# Editing a helical minibinder against muconolactone Delta-isomerase

Our target is muconolactone Delta-isomerase from Variovorax: MQFMLNIDFTMPAHFTPQEALALRGLENAHALALMEQKVLLGIWRVVGRTSNFSLWQAPTLEALHATLSALPMFPFMKIQVTPLIEHPVAAAFAQHHEGGLA

Our starting binder has 90 residues: DENEEIFELIEKLYEEAKEKAREKKENGEELSVKERIAVEAIKAIYEVFKEIYDNGEKIDKDSLYRIVAIAAKKNGDEILKKFLEILKKR

Predicted starting complex, target first:
Amino acid sequence: MQFMLNIDFTMPAHFTPQEALALRGLENAHALALMEQKVLLGIWRVVGRTSNFSLWQAPTLEALHATLSALPMFPFMKIQVTPLIEHPVAAAFAQHHEGGLA
Amino acid sequence: DENEEIFELIEKLYEEAKEKAREKKENGEELSVKERIAVEAIKAIYEVFKEIYDNGEKIDKDSLYRIVAIAAKKNGDEILKKFLEILKKR
């Protein structure tokens, strides 16, 4: 199953600049590993903000939640989840070109 | 000085992580996903605090401790756990 997430971050006010920067580094390290596992399929910066839209893959909502909960910045995330299914156009394109998104 | 001593500990942490990864490669082994995350986490800590140190800023020991604690908890990596114990003694 695929999910489009919109993730906003709110760093706690008591975090020092050094701590905030390093925490973001830890989050990026986890995200890289999740991309290698094909759990995180894509991630895009919202222009002018620290938020992202990201495409995730998990077998269930429970698995998605467990993965998100393991991220270093999870306590500071506000997450909107949009479940996705394959669009008929994408399916048709894959049928004709053998290189579809599925 | 204290800033230099702290940064030398961070350098040692990163060198230890790189050496361990290198030894696995030389033995024909691959890093597990968990080990890869730990190496990237240690690298991220090093790069952040290297910039702080190179700019002549004082490394905030409490901030370093809290970040290493988060990394050790999320990864369960022995190099990070060992480093956390070293930081507690200072």
């Amino acid at each position: 199953m695929q999910f489009m997430l919109n993730i906003d971050f709110t760093m706690p006010a008591h975090f020092t600049p050094q701590e905030a920067l390093a925490l973001r580094g830890l989050e990026n390290a986890h995200a890289l590993a999740l991309m290698e596992q094909k759990v995180l399929l894509g991630i895009w910066r919202v222009v002018g903000r620290t938020s992202n839209f990201s495409l995730w893959q998990a077998p269930t909502l429970e698995a998605l939640h467990a993965t998100l909960s393991a991220l270093p910045m999870f306590p500071f995330m506000k997450i909107q989840v949009t479940p996705l299914i394959e669009h008929p156009v994408a399916a048709a394109f894959a049928q004709h070109h053998e290189g579809g998104l599925a | 000085d204290e800033n230099e001593e702290i940064f030398e500990l961070i350098e040692k942490l990163y060198e230890e992580a790189k050496e361990k990864a290198r030894e696995k490669k030389e033995n024909g082994e691959e890093l597990s996903v968990k080990e890869r995350i730990a190496v990237e986490a240690i690298k991220a800590i090093y790069e952040v605090f290297k910039e702080i140190y190179d700019n002549g800023e004082k490394i905030d020991k409490d901030s370093l401790y809290r970040i290493v604690a988060i990394a050790a908890k999320k990864n369960g990596d022995e190099i990070l756990k060992k480093f956390l114990e070293i930081l507690k003694k200072r």

The site follows a target helix from Gln18 to Gln37, with Leu23 and Leu26 offering hydrophobic surface and Glu19 and Glu36 negative charge. The stretch around the target's Pro72 lies alongside. The binder meets all this with its second and third helices and the loop between them.

Structures and binding effects here are predictions, and may be mistaken. Each trial edits the best design so far, which we call the reference.

## Tyrosine in place of Ile67

We begin on the binder's third helix, where Ile67 rests against the target's Glu19, Ala22, Leu23 and Leu26. With tyrosine here, affinity will probably fall sharply. No reliable bound arrangement emerges, perhaps because the ring overfills a snug space. We keep isoleucine.

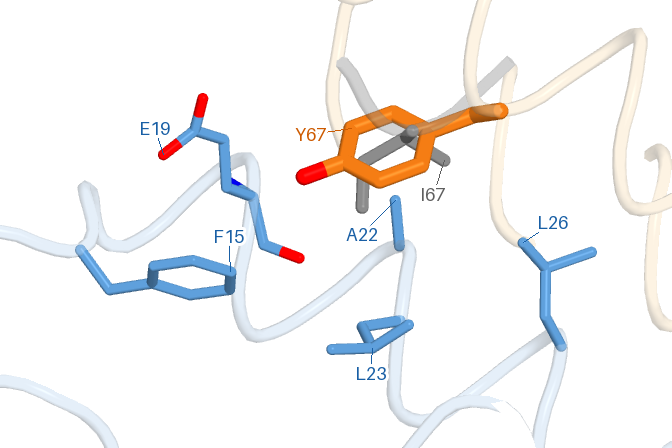
Tyrosine (orange) in place of Ile67 (gray), with the target's Glu19, Ala22, Leu23 and Leu26 in blue. Only one of the repeated predictions is pictured each time, with dashes for its possible hydrogen bonds; the text counts only contacts that most of the models share.

## Glycine in place of Glu51

Glu51, on the second helix, has no lasting contact with the target. The predicted outcome of glycine is improved engagement. It makes no steady contact either, so the contacts leave the gain unexplained. This becomes the reference.

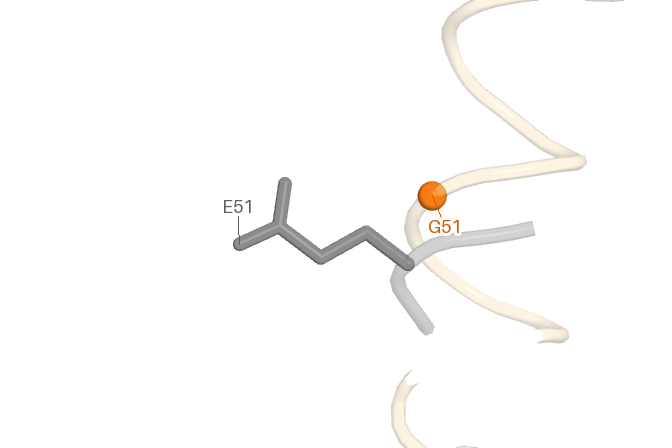
Glycine in place of Glu51, with no target residue close enough to draw.

## Lysine in place of Glu11, alanine in place of Ser63

Glu11 sits on the first helix, off the interface; Ser63, on the third, hydrogen-bonds to the target's Thr16 and touches Glu19. Benchmarked against the reference, this variant is about level for predicted binding. Lys11 stays clear, and Ala63 retains only the Glu19 contact, suggesting the hydrogen bond is dispensable. Neither edit is kept.

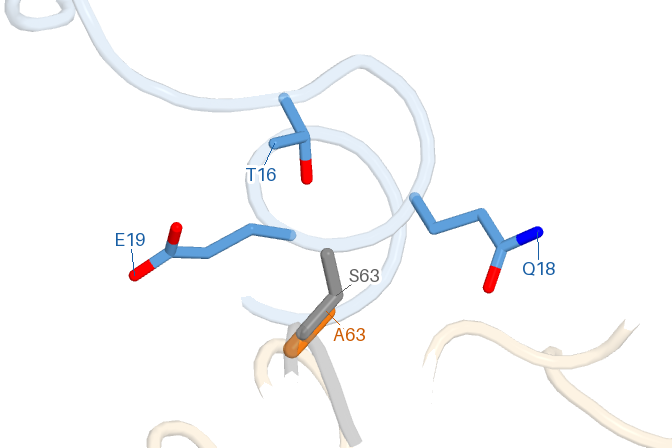
Alanine in place of Ser63, beside the target's Thr16, Gln18 and Glu19.

## Tyrosine in place of Arg36, arginine in place of Ser63

Arg36, on the second helix, now only grazes the target's Glu36, while Ser63 bonds to its Thr16. With these edits, affinity will probably drop steeply. The complex cannot be modelled confidently. Arginine may be too large for position 63, though tyrosine could contribute. We discard both.

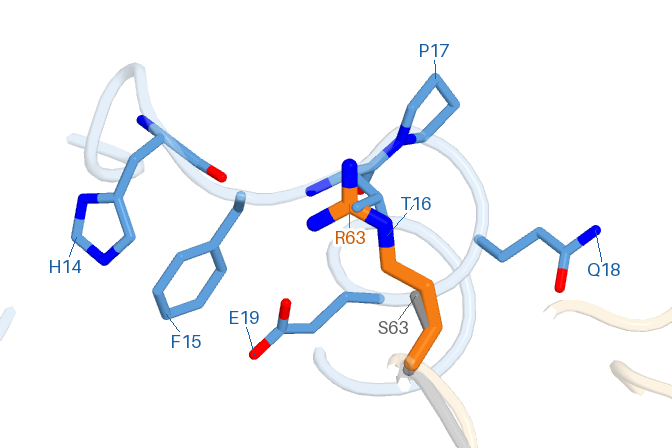
Arginine in place of Ser63, overlaid on the reference pose near the target's Thr16, Gln18 and Glu19.

## Leucine in place of Arg36, aspartate in place of Glu40, threonine in place of Phe49

Along the second helix, Arg36 brushes the target's Glu36, Glu40 meets Ala29, and Phe49 covers Ala22. The computed outcome is a large loss of engagement, with no dependable placement. Losing the aromatic ring and a positive charge could both matter. The reference stands.

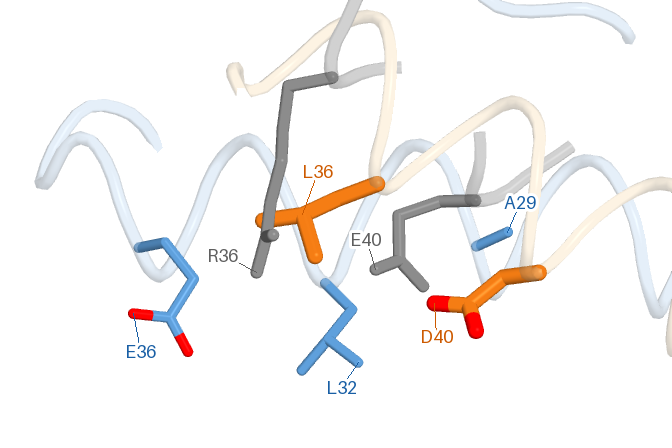
Leucine in place of Arg36 and aspartate in place of Glu40, near the target's Ala29, Leu32 and Glu36.

## Lysine in place of Glu40, threonine in place of Asn75

Glu40 lies against the target's Ala29; Asn75 has no steady partner. Against the reference, this variant ranks far higher for predicted binding. Lys40 stretches across the target's Ala29, Leu32 and Ala33 and forms a salt bridge with Glu36, while Thr75 stays out of contact. A long hydrocarbon stem with a positive tip plausibly suits this patch, although the edits are not tested separately. We carry both forward.

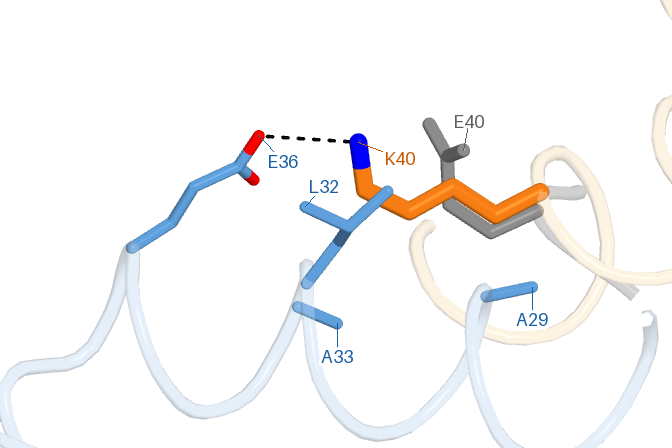
Lysine in place of Glu40, with the target's Ala29, Leu32, Ala33 and Glu36.

## Threonine in place of Ile52, asparagine in place of Arg66

Ile52 ends the second helix's contacts at the target's Gln18, and Arg66, on the third, pairs with its Glu19. Given these edits, affinity will probably decrease. Thr52 hardly reaches Gln18, and Asn66 trades the salt bridge for a hydrogen bond. Shorter side chains seem to loosen this end, so we keep neither.

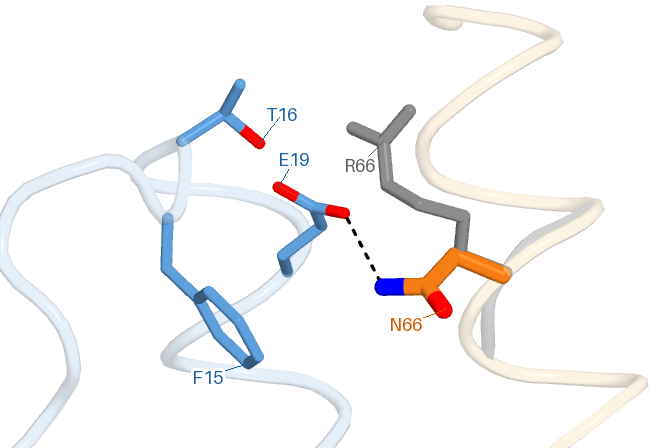
Asparagine in place of Arg66, near the target's Phe15, Thr16 and Glu19.

## Alanine in place of Lys40, serine in place of Lys74

Lys40 reaches the target's Glu36. Lys74, on the third helix, hydrogen-bonds to the target backbone at Ser69 and Leu71 and lies along Ala70 to Pro72. The predicted outcome is much weaker engagement. Ala40 holds only the target's Ala29, and Ser74 bonds to His30 and touches Pro72. Both apparently lack the reach, and the lysines stay.

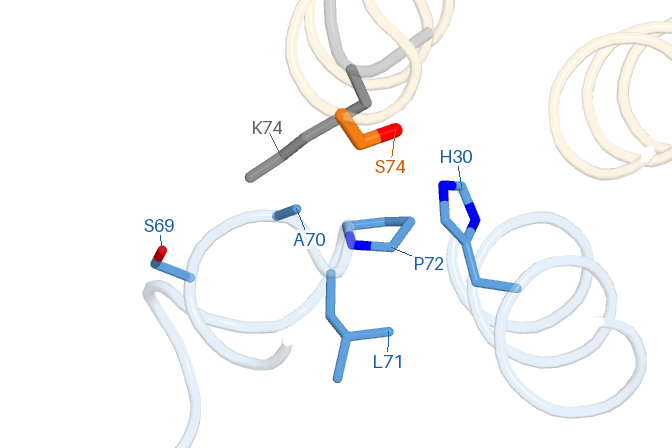
Serine in place of Lys74, with the target's His30 and Ser69 to Pro72.

## Asparagine in place of Glu8

Glu8 is on the first helix, without a steady target contact. Set beside the reference, the variant ranks about equally for predicted binding. Asparagine is also out of contact, which probably explains it. We retain glutamate.

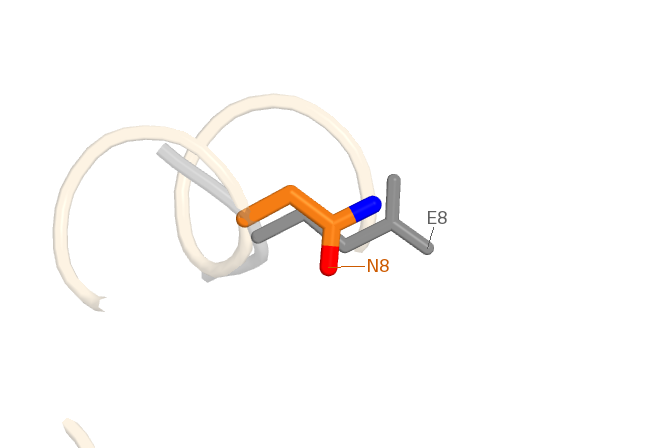
Asparagine in place of Glu8, with no target residue near enough to show.

## Glutamate in place of Lys40, serine in place of Lys74

We return to the lysines that hold the target's Glu36 and its backbone near Pro72. With this pair of edits, affinity will probably fall a long way. Glu40 touches just the target's Ala29 and may be repelled by Glu36; Ser74 swaps the backbone bonds for His30. Their shares of the loss are unknown, and both are dropped.

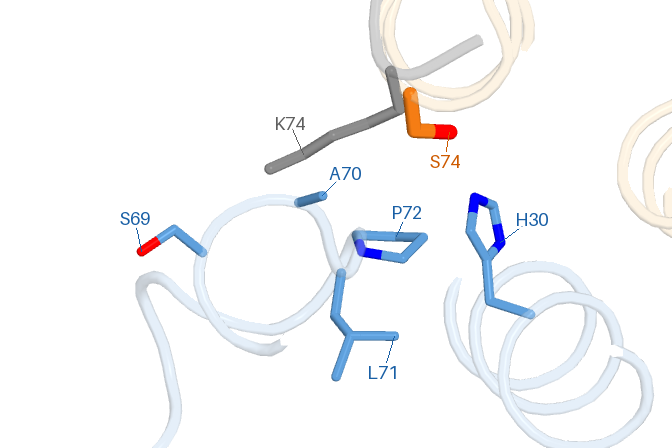
Serine in place of Lys74, near the target's His30, Ser69, Leu71 and Pro72.

## Valine in place of Ile37, arginine in place of Ile52

These second-helix isoleucines meet the target's His30 and Gln18, respectively. The modelled outcome is a large loss of engagement. Both replacements keep those partners, and Val37 adds the target's Ala29, but the binder's Phe49 leaves Ala22 and its Glu57 releases Gln18. The helix may sit differently. We keep the reference.

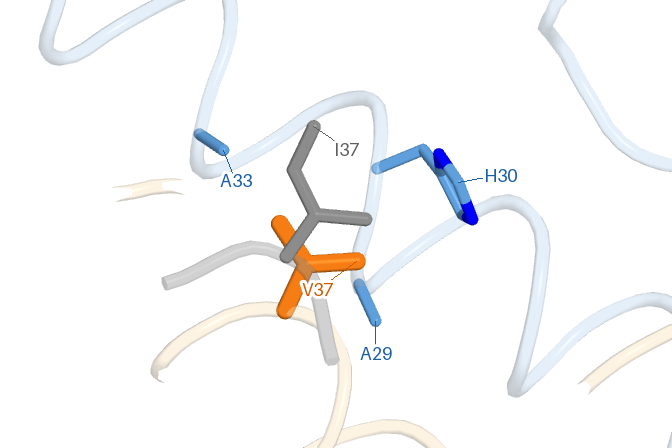
Valine in place of Ile37, beside the target's Ala29, His30 and Ala33.

## Alanine in place of Lys40, leucine in place of Phe49

Lys40 spans the target's Ala29 to Glu36, and Phe49 rests on its Ala22. Benchmarked against the reference, this variant ranks far lower for predicted binding. Its position on the target is uncertain, possibly because the second helix loses support at separate points. Neither edit survives.

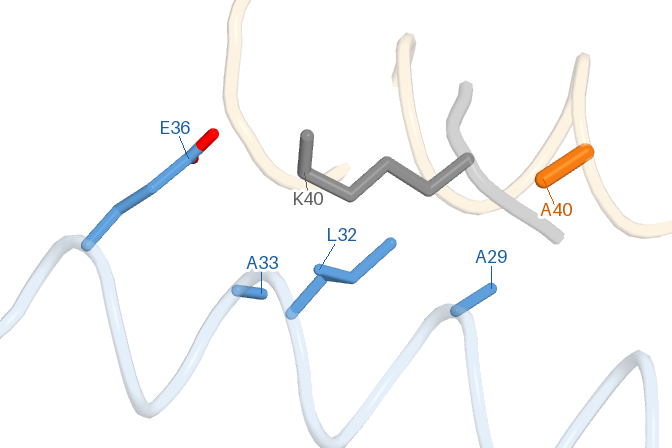
Alanine in place of Lys40, near the target's Ala29, Leu32, Ala33 and Glu36.

## Valine in place of Ala44

Ala44, midway along the second helix, faces the target's Gly25. With valine, affinity will probably decrease greatly. Val44 adds the target's Ala22, but Lys40 loses its hold on Leu32, Ala33 and Glu36. The branched side chain likely wedges the helices apart, so alanine stays.

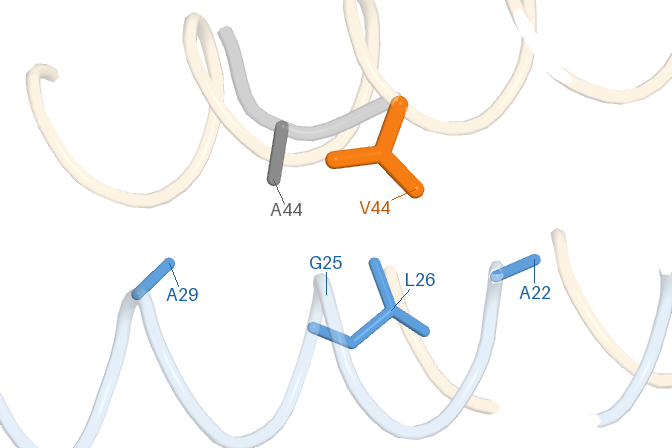
Valine in place of Ala44, facing the target's Ala22, Gly25, Leu26 and Ala29.

## Aspartate in place of Val33, histidine in place of Ala41, alanine in place of Ser63

Val33 touches the target's Gln37, Ala41 scarcely reaches its Leu26 and Ala29, and Ser63 bonds to its Thr16. The predicted outcome is better engagement. Asp33 adds a backbone hydrogen bond with Gln37. His41 nestles among the target's Leu26, His30 and Pro72, hydrogen-bonding to His30. Ala63 meets Gln18 and Glu19, while the binder's Asp60 takes over Thr16. Histidine may fill a gap, but we cannot apportion credit. All three enter the reference.

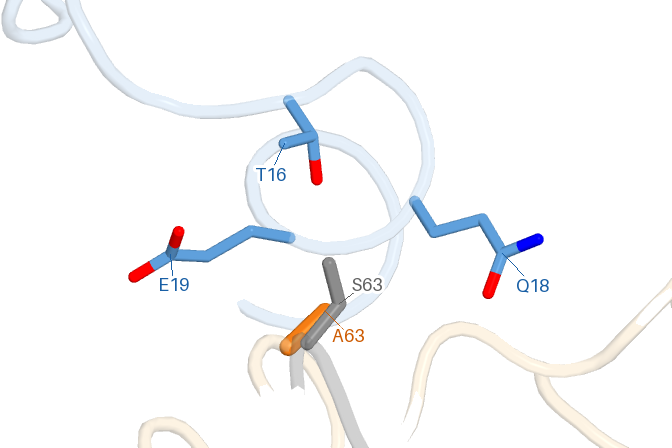
Alanine in place of Ser63, with the target's Thr16, Gln18 and Glu19.

## Alanine in place of Asp33, lysine in place of Ile52, arginine in place of Ile70

Asp33 holds the target's Gln37, Ile52 its Gln18, and Ile70, on the third helix, its Leu23 and Pro72. Compared with the reference, predicted binding ranks far lower. No trustworthy complex appears; putting charge against hydrophobic surface is one possible cause. We keep none.

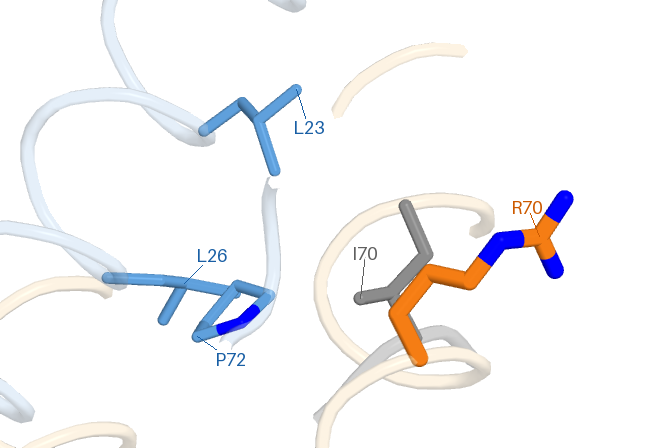
Arginine in place of Ile70, overlaid on the reference pose by the target's Leu23, Leu26 and Pro72.

## Phenylalanine in place of Ile37, tyrosine in place of Ile70

Ile37 contacts the target's His30, and Ile70 its Leu23 and Pro72. With aromatics here, affinity will probably decline steeply. Phe37 keeps His30, Tyr70 shifts from Leu23 to Leu26, and Lys40 loses the target's Ala29 and Leu32. The rings may disturb the fit, so both isoleucines remain.

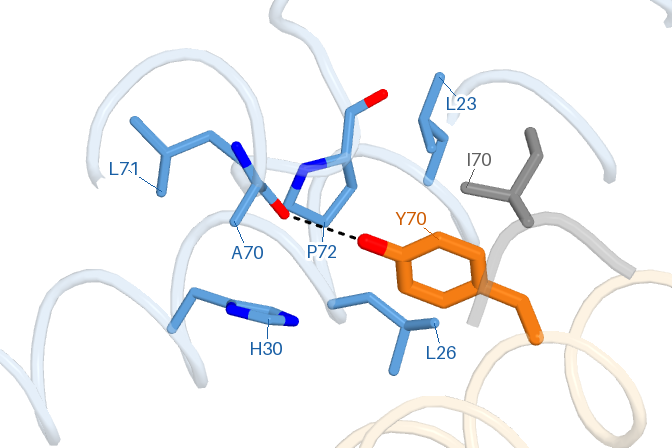
Tyrosine in place of Ile70, among the target's Leu23, Leu26, His30 and Pro72.

## Leucine in place of Ile52, glycine in place of Ala63, threonine in place of Ile70

Ile52 meets the target's Gln18, Ala63 its Gln18 and Glu19, and Ile70 its Leu23 and Pro72. The computed outcome is a large loss of engagement. Leu52 keeps Gln18, but Gly63 only skims Glu19 and Thr70 loses Leu23. Thinner packing and a floppier third helix could be responsible. The reference holds.

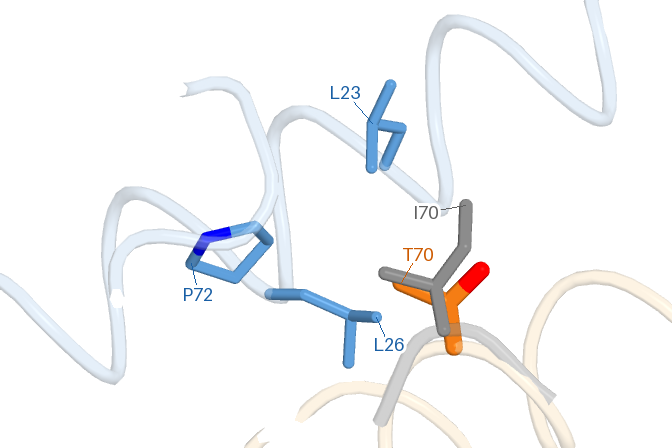
Threonine in place of Ile70, near the target's Leu23, Leu26 and Pro72.

## What this target wants

The best design carries Asp33, Lys40, His41, Gly51, Ala63 and Thr75, and is predicted to bind far better than the start: DENEEIFELIEKLYEEAKEKAREKKENGEELSDKERIAVKHIKAIYEVFKGIYDNGEKIDKDALYRIVAIAAKKTGDEILKKFLEILKKR

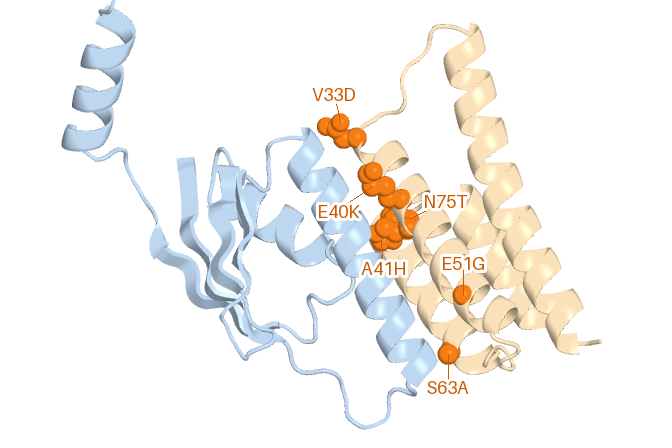
The final complex, target pale blue and binder pale orange, with changed side chains as orange spheres.

The predictions favor a close-fitting hydrophobic center: the binder's Ile45, Val48, Phe49, Ile67, Ile70 and Ala71 over the target's Leu21, Ala22, Leu23 and Leu26, with a small alanine at binder position 44. Isoleucines at 37 and 52 extend that packing.

Around it, they favor long, positive side chains: Lys40 for the target's Glu36, Arg66 for its Glu19, and Lys74 for its backbone near Pro72. The binder's His41 and Asp33 supply hydrogen bonds to the target's His30 and Gln37, and its loop holds Gln18. Alanine or serine serves at binder position 63.

Much of this is inferred from combined edits. The clearest things to avoid, from single edits, are tyrosine at 67 and valine at 44. The predictions also discourage shortening the positive side chains or replacing Phe49 or Ile70.